The binder covers a surface of strands, flanking loops and helix edges on a bacterial hydrogenase expression/formation protein. All structures and effects described here come from a structural model, so they are plausible predictions that remain untested.

Target sequence: MRSLVLGIGNLLLCDEGVGVHVARLLQQEVLLEDVVILDVGTAFLDALPEIEKADRVIIVDAMQADHAPGSIYRVPFDECVKPECIASLHGFDLSRTLFLAGRDTLPDVVVIGVEPARIDWGVDLSPEVQKMVPSVLDAVKAEIAREQTGAAACSE

Starting minibinder, 63 residues: LELTFRLADGTEVTAYEEDGLLHIPIGDSWFIMPEPDFDFEDPDRVDDDDVEDFFASFSRIVR

The two are predicted to dock like this:
Amino acid sequence: MRSLVLGIGNLLLCDEGVGVHVARLLQQEVLLEDVVILDVGTAFLDALPEIEKADRVIIVDAMQADHAPGSIYRVPFDECVKPECIASLHGFDLSRTLFLAGRDTLPDVVVIGVEPARIDWGVDLSPEVQKMVPSVLDAVKAEIAREQTGAAACSE
Amino acid sequence: LELTFRLADGTEVTAYEEDGLLHIPIGDSWFIMPEPDFDFEDPDRVDDDDVEDFFASFSRIVR
Repeated sequence: MRSLVLGIGNLLLCDEGVGVHVARLLQQEVLLEDVVILDVGTAFLDALPEIEKADRVIIVDAMQADHAPGSIYRVPFDECVKPECIASLHGFDLSRTLFLAGRDTLPDVVVIGVEPARIDWGVDLSPEVQKMVPSVLDAVKAEIAREQTGAAACSE
Repeated sequence: LELTFRLADGTEVTAYEEDGLLHIPIGDSWFIMPEPDFDFEDPDRVDDDDVEDFFASFSRIVR
């Protein structure tokens, strides 16, 4: 199973860069042949060749859903793009990218979202988000280790 | 520590604490919070409406 981790966000806007920070940390820790980790920032179209190859895509991004800063959300991508979803994330353009990349078979796409405390000019994560980074890393690693959709234990 | 709550649509949610973090599994999704927004220092003072509003807000994320 080929897994793709995409770190998305703007490093210049404090917590909006959390996906990129996490991806960079994962690149130092995760060295597996079937796992590709990209810090794509705001240029997620650069990931298209890897999206075309992936069986699973794990998006890491800031996600405003009006809970405590540093909260972590694991949400299927299809749920994040529904009109009734109040969460805000950069992944809305990703629907078209995924459509163009793999018309016959779409990858399994999940979002690991992190509630920001501060979106303002700055290159550092807020203390609230920074303290949760280890938990975000664990969540992404758990997704990488997770059996594909249709495994008996959790999907039913 | 474990808290079970039923959402307005009938979905039953069991939130639990692990490693000092609140875990909230809902269907195929889950949420992890660094601290709940209610006052754990006085558990007899937790307002049921506040708990319901808190958990209901997650259903808008996953549905």

Each variant is made from the best design so far, called the parent, and compared with it.

## Variant 1

Q: What do W30Y and M33L in the binder's fourth strand do, together with D42R in a loop?

A: They are predicted to stabilize the complex and are carried forward. The starting design has no reliable placement on the target, but now Y30 lies against target R74 and the two form a backbone hydrogen bond. L33 only grazes target H67 and S71, and R42 has no lasting contact. Y30 is the most engaged, though no mutation can be credited alone.

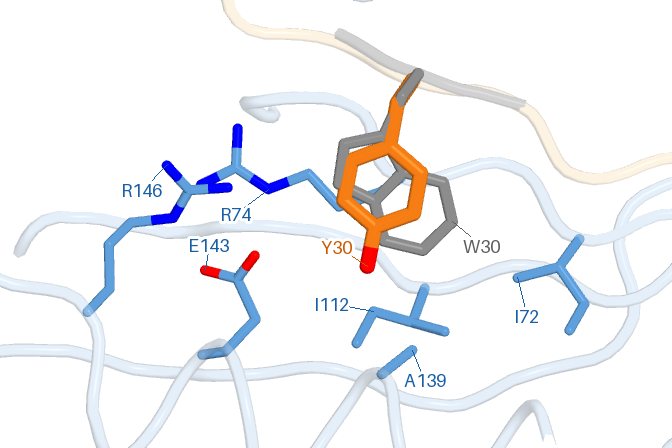
W30Y, with the old side chain gray, the new one orange and target residues, including I72 and R74, blue. Each close-up shows one of several predicted models, with close polar atoms joined by dashes; the description keeps to bonds found in a majority of the models.

## Variant 2

Q: How do F31Y and I32V in the fourth strand fare alongside R60Q in the helix?

A: Predicted affinity falls sharply. In the parent, F31 rests on target Y73, I32 packs against target I72 and pairs with its backbone, and R60 brushes target V81 and K82. The variant cannot be placed reliably. An added hydroxyl or a shorter side chain may spoil the strand's nonpolar fit.

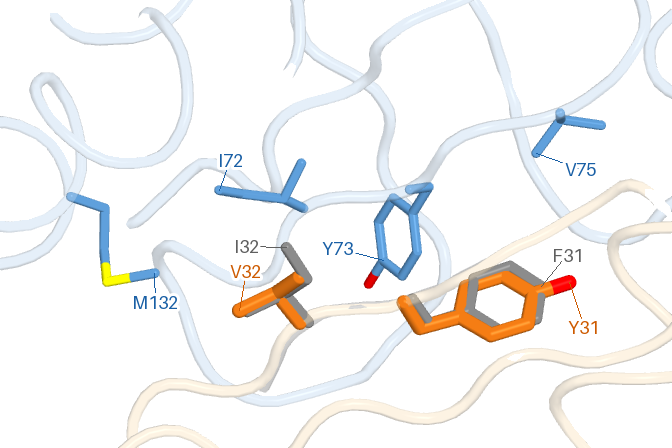
I32V and F31Y with target I72, Y73, V75 and M132.

## Variant 3

Q: What follows from L21D alone, in the third strand?

A: It is predicted to be very harmful, leaving the binding mode uncertain. The parent's L21 sits against target M132. Aspartate is shorter and charged, and probably pays heavily for shedding water beside that nonpolar methionine.

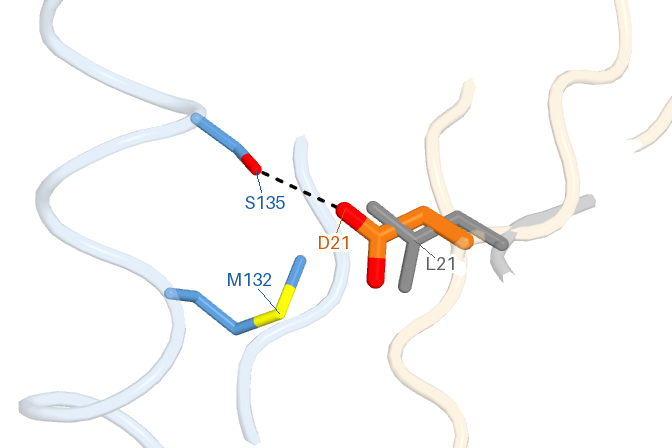
L21D with target M132 and S135.

## Variant 4

Q: What about L21M, combined with S57Q and F58T in the helix?

A: This variant is far inferior by the score and has no dependable orientation. In the parent, L21 meets target M132, while S57 hydrogen-bonds to target H67 and F58 leans on the same histidine. Changing both partners of H67 may be the problem, but the effects cannot be separated.

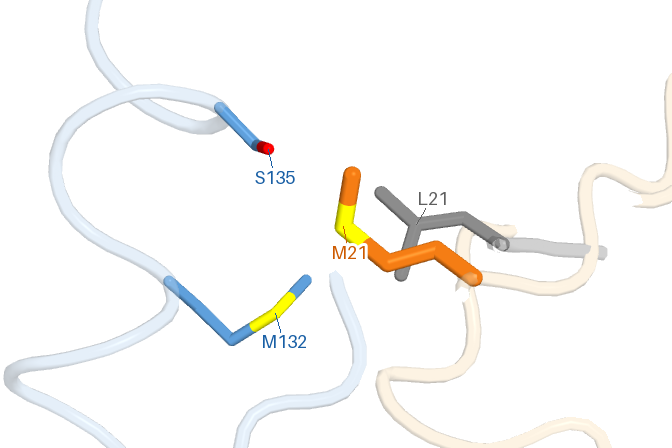
L21M with target M132 and S135.

## Variant 5

Q: How does L21I do with the loop mutations E35H and R63F?

A: The set is predicted to destabilize the complex greatly, and no clear placement remains. Of the parent's three residues, only L21 is firmly engaged, on target M132. E35 has no stable partner, and R63 skims target E79 and V81. Isoleucine's branch near the backbone may fit poorly, though the two lost charges could also matter.

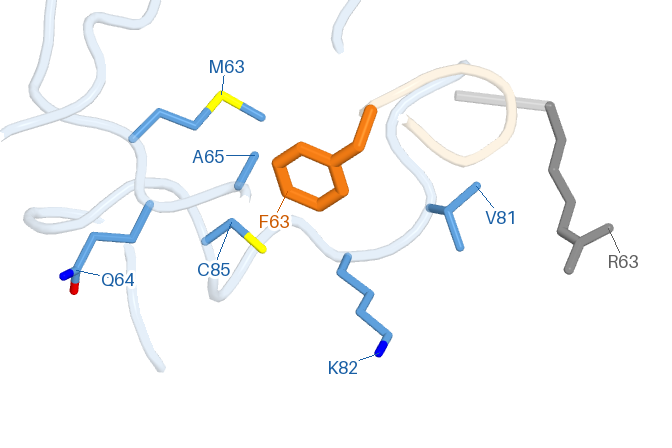
R63F laid onto the parent's pose, with target residues including A65, V81 and K82.

## Variant 6

Q: What happens with F31E in the fourth strand plus F58I and R60L in the helix?

A: A much weaker binder is expected, with no trustworthy pose. The variant removes the rings that F31 sets against target Y73 and F58 against target H67. That seems a likelier cause than losing R60's glancing contact with target V81 and K82.

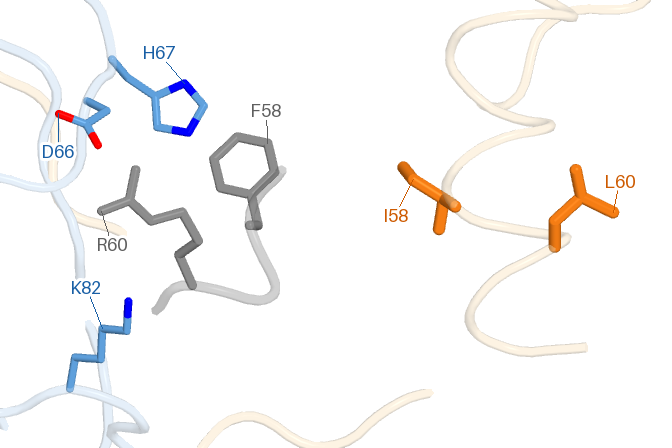
R60L and F58I laid onto the parent's pose, with target D66, H67 and K82.

## Variant 7

Q: Does I61L, at the end of the helix, make a difference?

A: Predicted affinity rises, and this becomes the parent. Like isoleucine, L61 packs against target A65 and Y73 and forms a backbone hydrogen bond with target V81. Elsewhere, binder S29 and F31 now reach target V75. Moving the side chain's branch point may let the fourth strand settle closer.

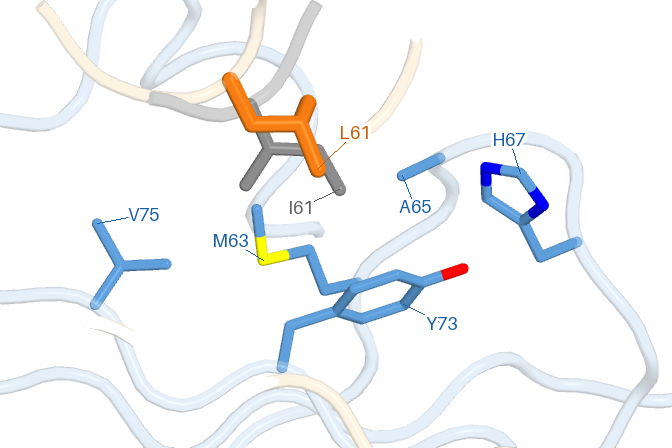
I61L with target residues including A65, Y73 and V75.

## Variant 8

Q: What does L21H do in the third strand?

A: It is predicted to be helpful and is kept. H21 retains leucine's contact with target M132. Binder E35 gains a salt bridge to target K131, while binder P34 loses its contact with target A68. A flat, usually neutral ring may suit the methionine in a way that charged aspartate does not.

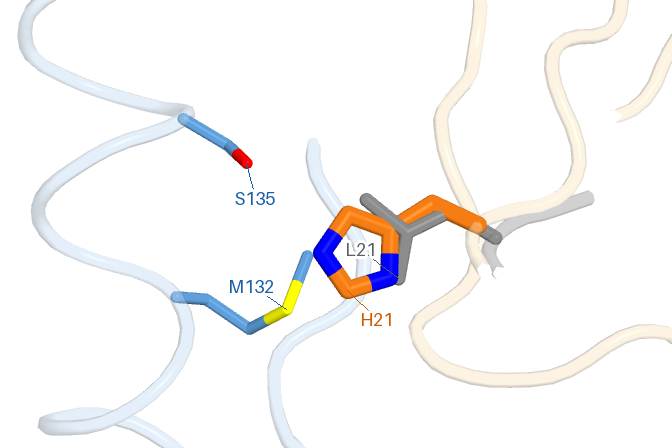
L21H with target M132 and S135.

## Variant 9

Q: What is the effect of F58Q alone, in the helix?

A: Predicted affinity falls steeply, and the binder's position becomes uncertain. Glutamine's flexible, polar side chain apparently cannot replace the phenyl ring against target H67. This suggests that losing F58 also contributes to the outcomes of variants 4 and 6.

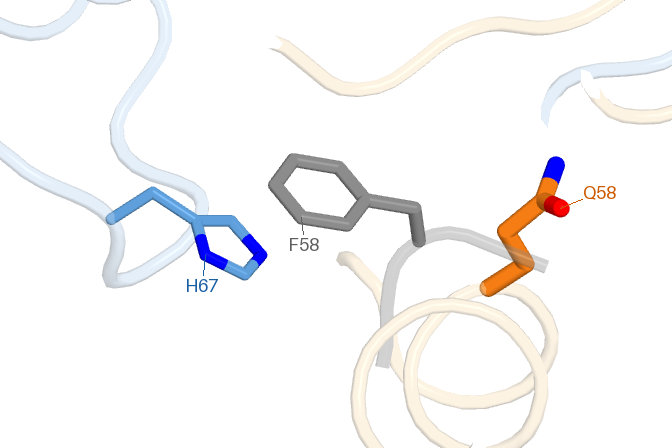
F58Q laid onto the parent's pose, with target H67.

## Variant 10

Q: What comes of reversing a charge in the helix with D53R?

A: The variant is far inferior by the score. Neither residue holds a contact with the target, yet binder S29 and F31 both lose their packing against target V75. The effect is presumably indirect, perhaps through a shift in the binder's own fold.

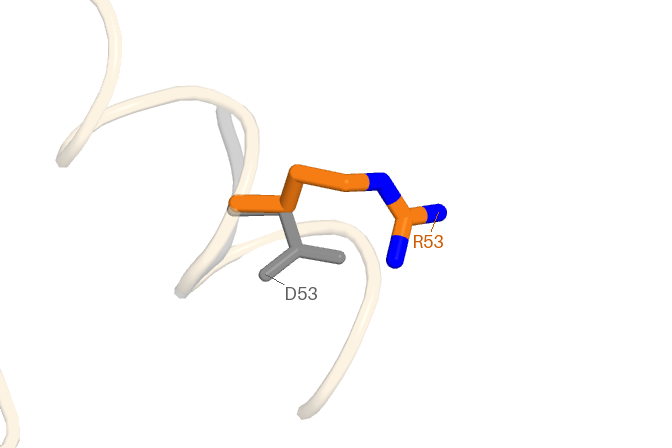
D53R, with no target residue close enough to draw.

## Variant 11

Q: How does I32Y in the fourth strand fare with V62W and R63K in the tail?

A: Together they are predicted to be very harmful, and the model cannot settle on a placement. In the parent, I32 packs and pairs with target I72, V62 rests on target V75, and R63 makes a backbone hydrogen bond with target E79. The two bulky rings may crowd sites that fit smaller side chains.

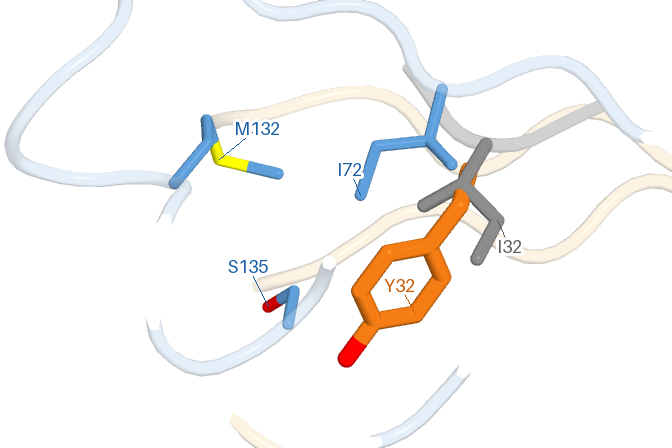
I32Y with target I72, M132 and S135.

## Variant 12

Q: What if F31Y comes with L33A in the same strand and R63V in the tail?

A: This is expected to be a far weaker binder, with no well-defined pose. The parent's F31 lies against target Y73 and V75, L33 just reaches target S71, and R63 bonds to the backbone of target E79. Every variant so far that replaces F31 fares badly, but each also removes an arginine near the C-terminus, so the cause stays open.

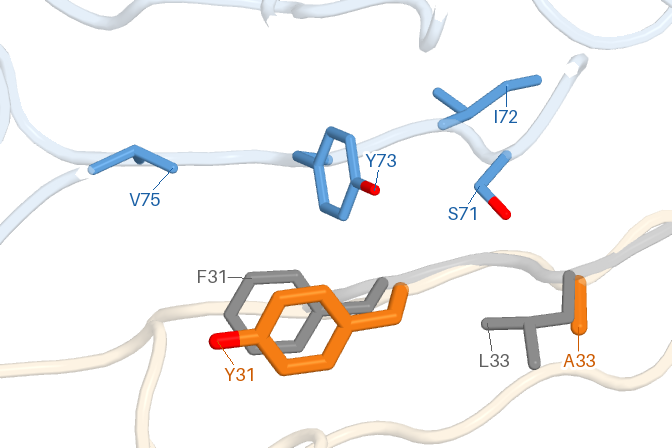
F31Y and L33A with target S71, I72, Y73 and V75.

## Variant 13

Q: Does F40V, in a loop, matter?

A: It is predicted to destabilize the complex, so the parent stays. Neither side chain engages the target steadily, and the contacts do not explain the loss. The larger ring may support the binder's own fold.

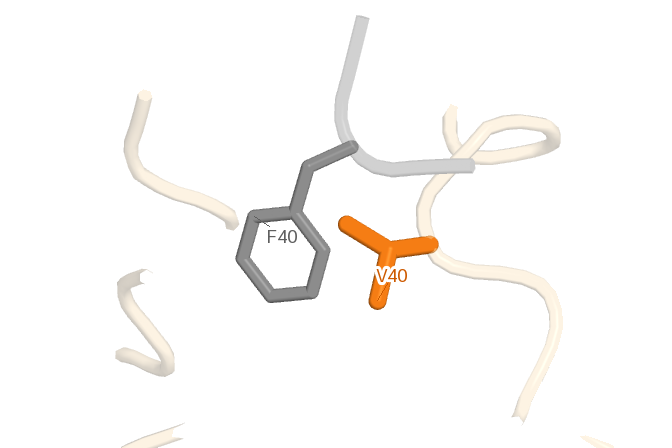
F40V, with no target residue close enough to draw.

## Variant 14

Q: What results from F5M in the first strand, D37P in a loop and F54L in the helix?

A: The variant is superior by the score, and all three are carried forward. Positions 5 and 37 have no lasting target contact before or after. L54 now lightly touches target H67, and binder F58 gains packing against target Y73. A smaller neighbour may give F58 room, though no variant isolates this.

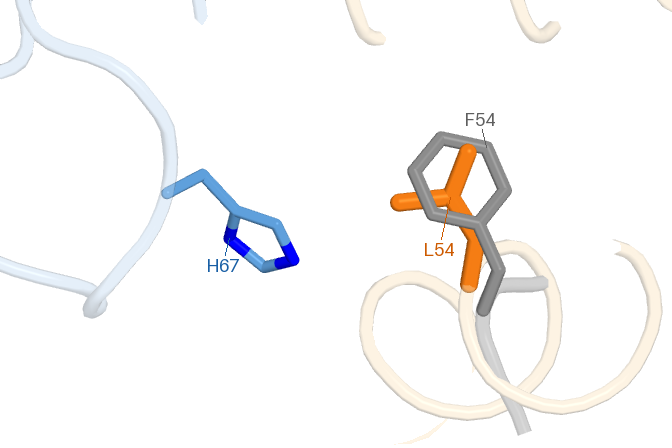
F54L with target H67.

## Variant 15

Q: How do P34D in a loop, L61Y in the helix and V62I in the tail perform?

A: They are predicted to destabilize the complex severely, leaving no reliable pose. All three replace packed residues: P34 on target G70, S71 and M132, L61 on target A65 and Y73, and V62 on target V75. A new charge or added bulk may disrupt these fits, along with L61's backbone bond to target V81.

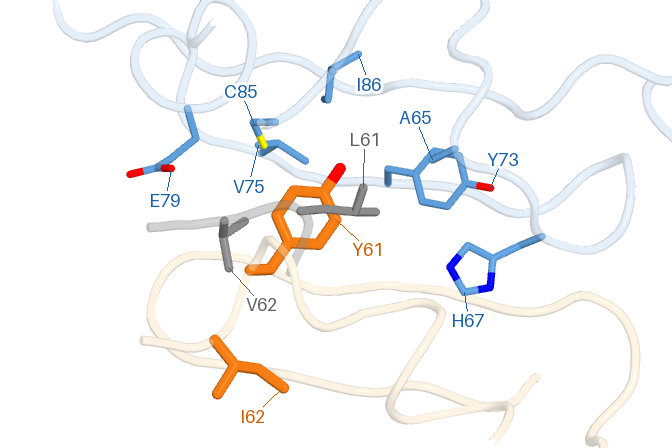
L61Y and V62I with target residues including A65, Y73 and V75.

## Variant 16

Q: What does removing a loop charge with R45Q do?

A: It is predicted to be harmless but brings no clear gain, so the parent stays. Neither arginine nor glutamine has a steady partner on the target, which probably explains the indifference.

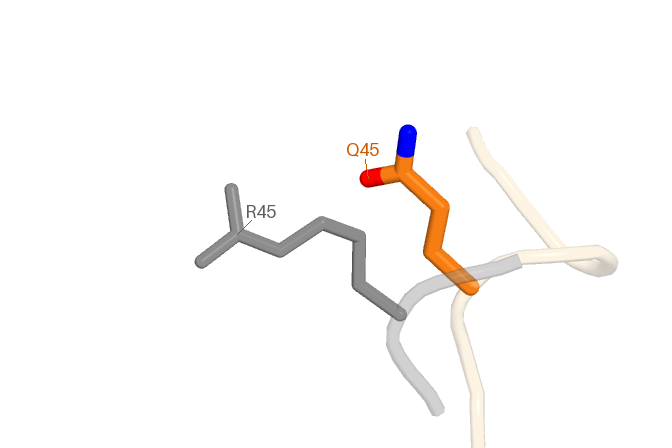
R45Q, with no target residue close enough to draw.

## What the target wants

The best design is variant 14, expected to be a far stronger binder than the start, with a confidently modelled interface. It carries F5M, L21H, W30Y, M33L, D37P, D42R, F54L and I61L.

Final sequence: LELTMRLADGTEVTAYEEDGHLHIPIGDSYFILPEPPFDFERPDRVDDDDVEDLFASFSRLVR

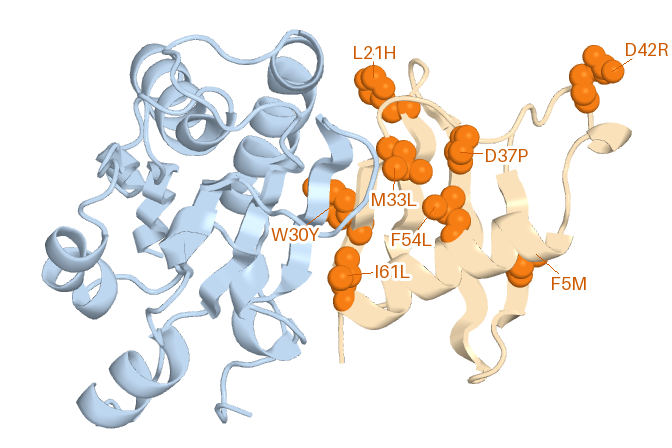
The final complex, with the target pale blue, the binder pale orange and side chains that differ from the start as orange spheres.

The predictions favor a binder that pairs a strand with the target's, through backbone hydrogen bonds from Y30 to target R74 and from I32 to target I72. Nonpolar side chains surround this pairing: binder F31, F58 and L61 gather on target Y73, while F31 and V62 cover target V75. Target H67 takes a ring from F58 and a hydrogen bond from S57, and L61 and R63 tie the binder's end to the target backbone from D78 to V81.

On the other flank, target M132 is met by binder P34 and H21, with acidic E35 beside target K131. Single mutations support histidine over leucine at binder position 21, leucine over isoleucine at 61, and phenylalanine over glutamine at 58.

The predictions disfavor a negative charge beside target M132 and, less certainly because those mutations come in groups, added polarity or bulk at binder positions 31, 32, 34, 61 and 62. They also favor keeping binder D53 and F40, although neither holds a steady contact with the target.